The target is a DUF1307 domain-containing protein from Breznakia, possibly a single domain of it. The site was a mostly helical surface where a hydrophobic patch lay beside acidic and polar side chains.

Target sequence: MKKTIIGLLLCLILVGCSGSSNKTVCTFSKGSDSYEITITEDREKIGHVNYTITSVDEQYKDLKEDDVKSFETLMQQQVDGKKGIEIEVDAKDDALSITFKLDIQKLDTIPDVLLNSGKSLDELKVMTVKDFKKTLENEGATCK

Starting nanobody (VHH): EVQLVESGGGLVQAGGSLRLSCVASGITVEDSYLAWYRQPPGNERDWVATIYGDKTRYADSVKGRFTVSRDNAKNTLYLQMNSLEPEDTATYYCWDFFYDIWGQGTLVTVSS

All structures and outcomes here were predicted computationally, with no experimental check. Numbering is sequential along each chain and follows no antibody scheme. Substitutions were always in the nanobody, and each candidate was compared with the parent sequence, meaning the best design up to that point.

The first candidate was Ala35→Leu in CDR1, where the alanine only grazed target Gln59. It ranked far worse, and no reliable complex was predicted. A branched side chain may have been hard to fit there, but there were no contacts to confirm that.

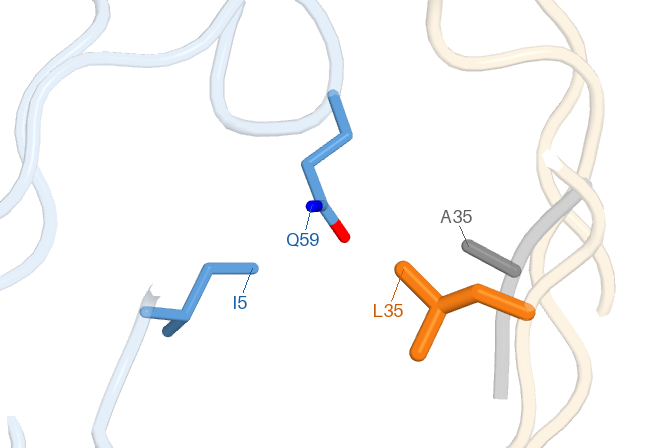
Ala35→Leu near target Ile5 and Gln59, with the old side chain gray, the new one orange and target residues blue. Only one of the repeated predictions is pictured each time, with dashes for its possible hydrogen bonds; the text follows the consensus of the predictions, so the two can differ.

Tyr52→His/Phe97→Asp changed two aromatics. In CDR2, Tyr52 had hydrogen-bonded to the backbone of target Asp67 and lain against Ser70, Phe71 and Leu74; in CDR3, Phe97 had touched target Phe71 and Ile98. The predicted effect was strongly negative, with no trustworthy pose. Placing a carboxylate against hydrophobic residues was a plausible cause, though the histidine may have contributed.

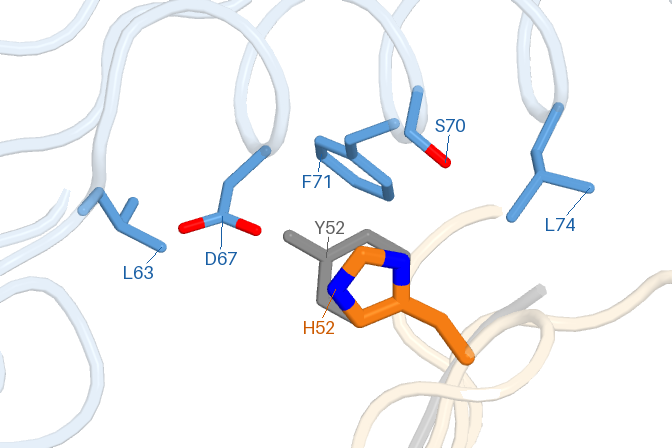
Tyr52→His beside target Asp67, Ser70, Phe71 and Leu74.

Tyr52→Asn replaced the same tyrosine on its own. This ranked worse. Asn52 kept only the contact with target Phe71, suggesting that a short amide covered too little of the helix.

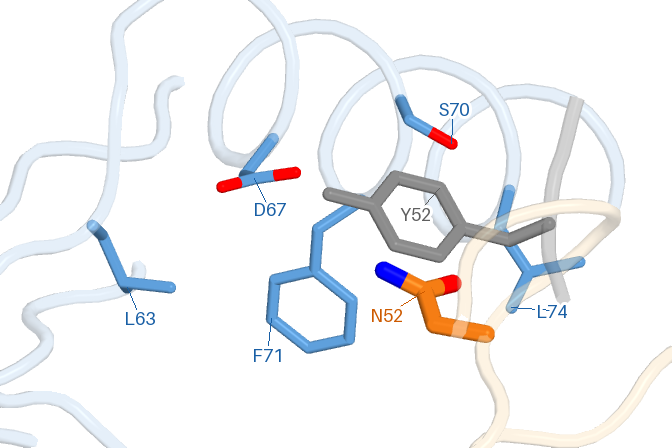
Tyr52→Asn with target Asp67, Ser70, Phe71 and Leu74.

Next came Lys55→Asn/Trp95→Leu/Phe98→Val. Lys55 had formed salt bridges with target Asp66 and Asp67, Trp95 had brushed target Gln59 and Tyr60, and Phe98 had rested on target Phe71, Leu74, Met75 and Gln78. By the model, this candidate was far less likely to bind, and it could not be placed with confidence. Losing a charge and two rings together may have been too much.

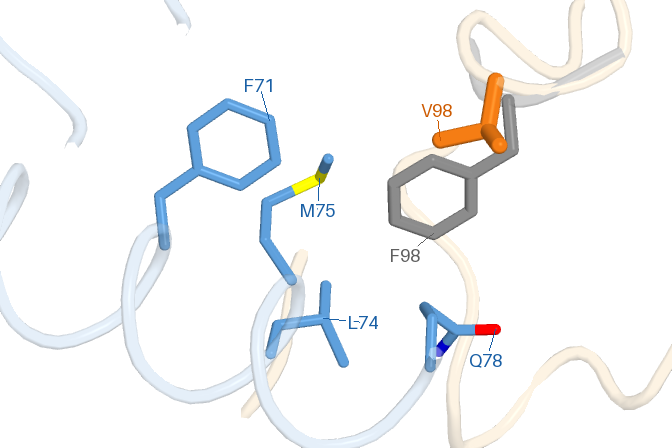
Phe98→Val laid onto the parent's pose, near target Phe71, Leu74, Met75 and Gln78.

Ser32→Arg/Tyr33→Val/Ala35→Met reworked CDR1. Tyr33 had hydrogen-bonded to target Gln59 and touched Phe71, while Ser32 and Ala35 had just reached target Leu74 and Gln59, respectively. The ranking hardly moved, so the starting design remained the parent sequence. Arg32 hydrogen-bonded to target Gln78, Val33 met target Phe71 and Leu74, and Met35 made only glancing contact. Gains and losses may have cancelled.

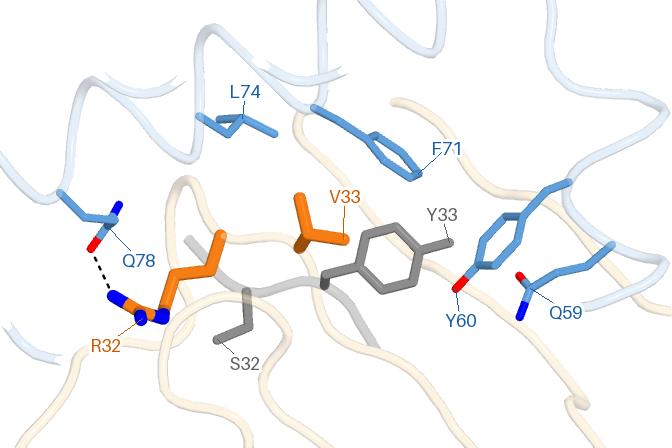
Tyr33→Val/Ser32→Arg near target Gln59, Phe71, Leu74 and Gln78.

Tyr52→Phe removed the hydroxyl from the residue bonded to the backbone of target Asp67. The modelled interaction got stronger, and this became the parent sequence. Phe52 stayed against target Ser70 and Phe71, so the ring seemed to matter more than the hydrogen bond, although the contacts did not explain the gain.

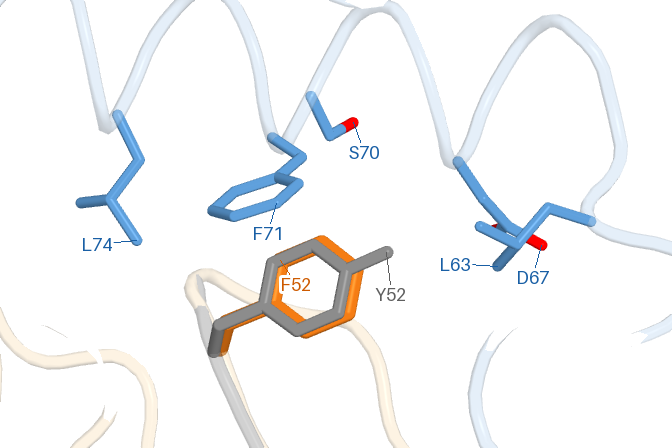
Tyr52→Phe beside target Asp67, Ser70 and Phe71.

Phe52→His/Phe98→Tyr altered that ring and the one lying across target Phe71, Leu74, Met75 and Gln78. The pair was predicted to destabilize the complex. His52 touched only target Leu74, while Tyr98 hydrogen-bonded to target Asp112 and contacted Met75, Gln78 and Phe100. Both had left target Phe71, which may have outweighed the new bond.

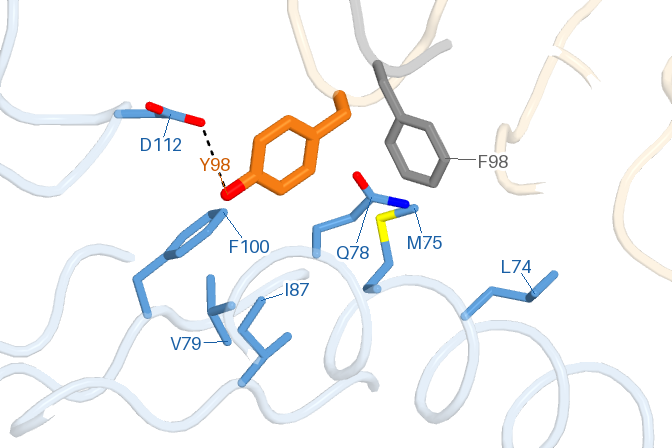
Phe98→Tyr with target Met75, Gln78, Phe100 and Asp112.

Phe97→Pro/Phe98→Met replaced both CDR3 phenylalanines, the first of which now touched target Ile5, Phe71, Leu96 and Ile98. The candidate ranked far worse, and its pose shifted. Pro97 scarcely reached target Ile5, and Met98 retained only target Met75 and Gln78. Lost hydrophobic contact was a likely cause, perhaps compounded by proline reshaping the loop.

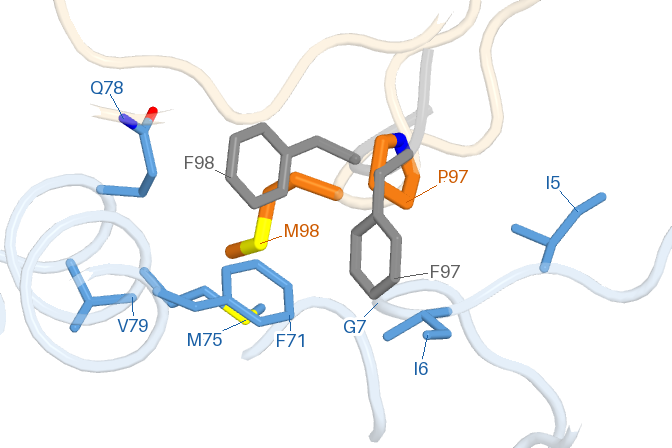
Phe97→Pro/Phe98→Met near target Ile5, Phe71, Met75 and Gln78.

Tyr33→Leu/Phe52→Leu/Phe97→Tyr changed three residues that all touched target Phe71. The modelled interaction weakened. Each replacement still reached that ring, but Leu33 lost target Gln59 and Tyr97 lost target Ile5 and Leu96, while Leu52 added target Leu74. No single substitution could be blamed.

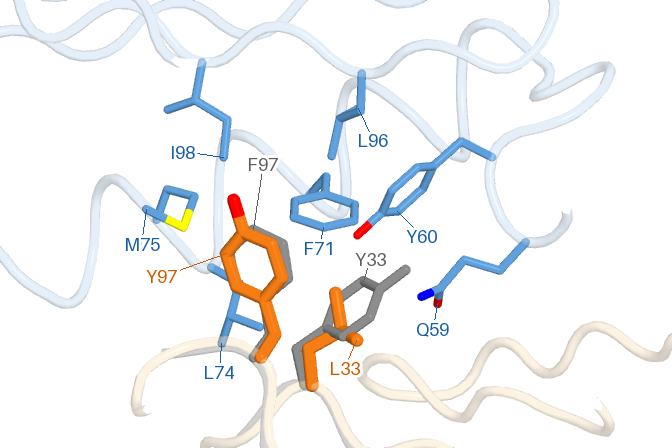
Tyr33→Leu/Phe97→Tyr among target Gln59, Phe71, Leu96 and Ile98.

In Tyr33→Ile/Thr56→Gln, the tyrosine had engaged target Gln59 and Phe71, whereas the threonine had no consistent partner. The predicted effect was positive, and both substitutions were carried forward. Ile33 sat against target Phe71 and Leu74, and the binder's Phe97 picked up target Tyr60 and Met75, though its Arg57 lost a salt bridge to target Asp67. Gln56 made no steady contact, so the fit of isoleucine to the hydrophobic patch was the likelier explanation.

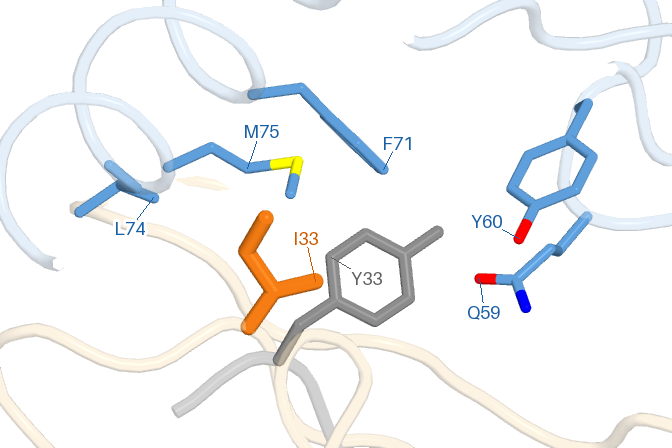
Tyr33→Ile near target Gln59, Phe71, Leu74 and Met75.

Ser32→Arg/Phe97→Ile/Phe98→Asn followed. Ser32 had no stable contact, Phe97 had spanned target Tyr60, Phe71, Met75, Leu96 and Ile98, and Phe98 had touched target Met75 and Gln78. This ranked about level with the parent sequence and was not kept. Ile97 held only target Phe71 and Asn98 made little contact, but Arg32 lay against target Gln78 and hydrogen-bonded to it, possibly compensating.

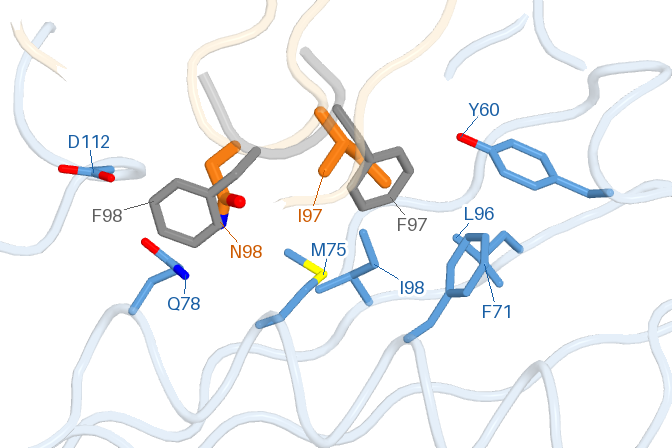
Phe97→Ile/Phe98→Asn with target Phe71, Met75, Gln78 and Ile98.

Phe52→Arg put a positive charge where the ring had met target Asp67, Ser70 and Phe71. By the model, binding became less likely. Arg52 did form a salt bridge with target Asp67 and a hydrogen bond with Ser70, but these may not have repaid the cost of desolvating and ordering a flexible, charged side chain.

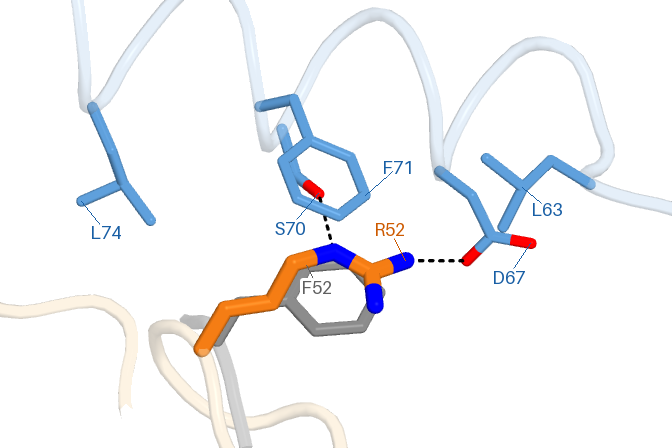
Phe52→Arg beside target Asp67, Ser70 and Phe71.

Phe52→Tyr/Lys55→Arg/Phe97→Leu changed that same ring, the lysine paired with target Asp66 and Asp67, and the phenylalanine on the hydrophobic patch. It was predicted to stabilize the complex and became the parent sequence. Tyr52 hydrogen-bonded to target Asp67. Arg55 kept a salt bridge to target Asp67 and a bond to the Asp66 backbone, and Leu97 fitted against target Phe71, Met75 and Ile98. The contacts alone did not reveal which substitution helped.

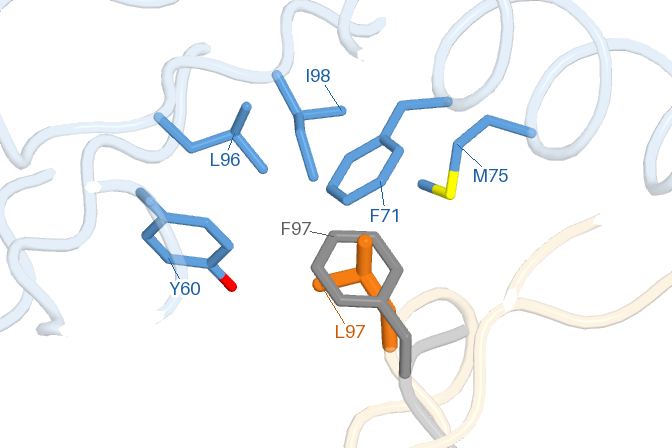
Phe97→Leu among target Phe71, Met75 and Ile98.

Thr50→Ile/Leu97→Tyr replaced that leucine and a CDR2 threonine hydrogen-bonded to target Gln59. The modelled interaction got much weaker. Ile50 touched target Phe71 but could not make the bond, and Tyr97 left Phe71 while reaching target Tyr60 and Leu96. The binder's Tyr37 also lost target Asp57, and its Asp60 came close to target Glu58. Disrupted polar contacts and like-charge repulsion could both have contributed.

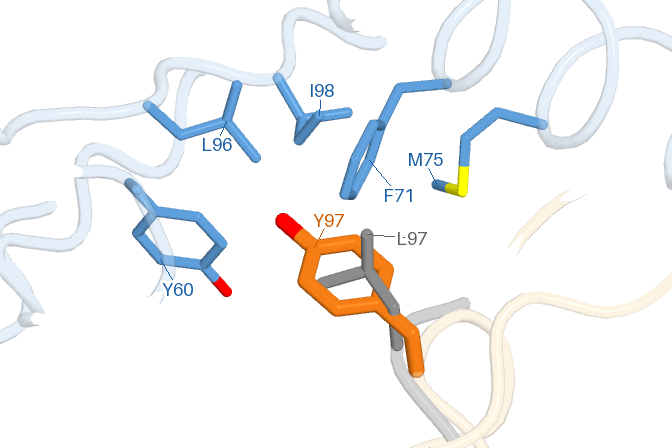
Leu97→Tyr with target Tyr60, Phe71, Met75, Leu96 and Ile98.

In Ile33→Tyr/Tyr52→Phe, the isoleucine had covered target Phe71, Leu74 and Met75, and the tyrosine had hydrogen-bonded to target Asp67. The predicted effect was large and negative. Tyr33 regained target Gln59 but gave up Leu74 and Met75, and the binder's Leu97 lost target Met75 and Ile98. The bulkier ring may have disturbed packing across the patch.

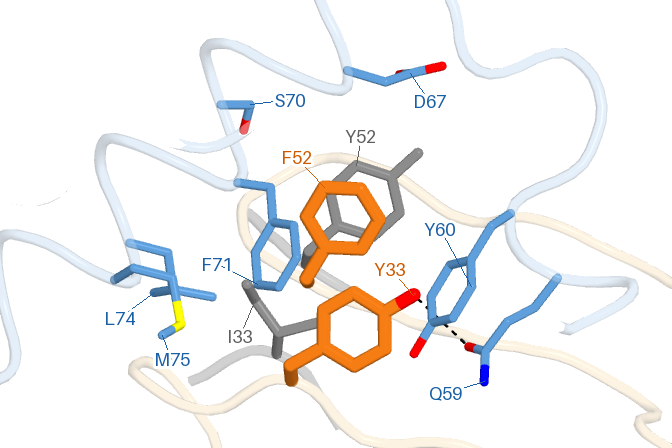
Ile33→Tyr/Tyr52→Phe near target Gln59, Asp67, Phe71, Leu74 and Met75.

Tyr52→Phe alone then removed the hydroxyl bonded to target Asp67. The ranking was essentially unchanged, and the parent sequence stayed. Phe52 kept the ring's packing, and the binder's Arg57 regained its salt bridge to target Asp67. This pointed to Ile33→Tyr as the cause of the preceding loss, and to Lys55→Arg, Phe97→Leu or both as the source of the earlier gain.

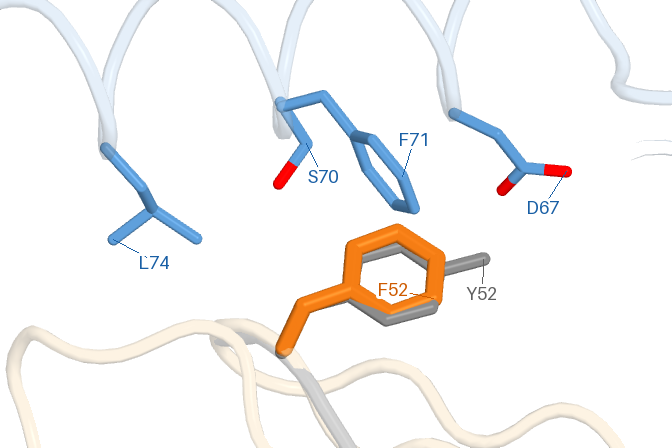
Tyr52→Phe with target Asp67, Ser70, Phe71 and Leu74.

Arg57→Gln shortened a CDR2 residue that had hydrogen-bonded to the backbone of target Gln59 and Lys61 and leaned on Leu63. It ranked far worse. Gln57 only skimmed target Gln59, Leu63 and Asp67, probably because it lacked the reach and the guanidinium donors needed to hold that backbone.

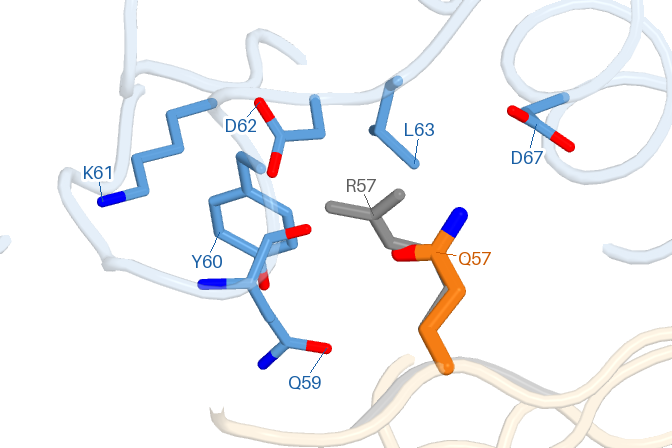
Arg57→Gln near target Gln59, Lys61, Leu63 and Asp67.

The best design overall was therefore the one produced by Phe52→Tyr/Lys55→Arg/Phe97→Leu. It differed from the start by Tyr33→Ile/Lys55→Arg/Thr56→Gln/Phe97→Leu, ranked far better, and had a confidently predicted interface.

Final sequence: EVQLVESGGGLVQAGGSLRLSCVASGITVEDSILAWYRQPPGNERDWVATIYGDRQRYADSVKGRFTVSRDNAKNTLYLQMNSLEPEDTATYYCWDLFYDIWGQGTLVTVSS

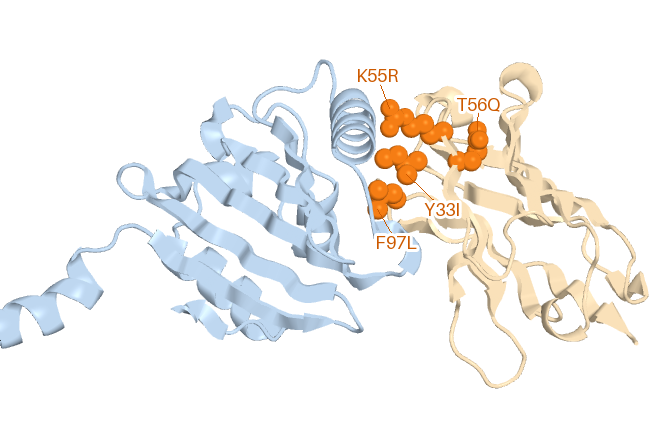
The final complex, with the target pale blue, the nanobody pale orange and side chains that differ from the start as orange spheres.

For this target, the predictions favored hydrophobic coverage of the patch around its Phe71, Leu74 and Met75. On the binder, that meant isoleucine over tyrosine at 33, leucine or phenylalanine at 97, and tyrosine or phenylalanine at 52. The binder's Phe98 extended the coverage toward target Val79 and Phe100, although one candidate carrying Arg32 tolerated its loss.

At the polar edge, the predictions favored binder Arg57 against the target backbone. The best designs also kept a positive residue at 55 beside target Asp66 and Asp67, along with binder Tyr37, Trp47 and Thr50 around target Gln59. The clearest things to avoid were leucine at 35, asparagine or arginine at 52, and glutamine at 57. Histidine at 52, isoleucine at 50, and aspartate, proline or tyrosine at 97 also looked unfavorable, but were seen only alongside other substitutions.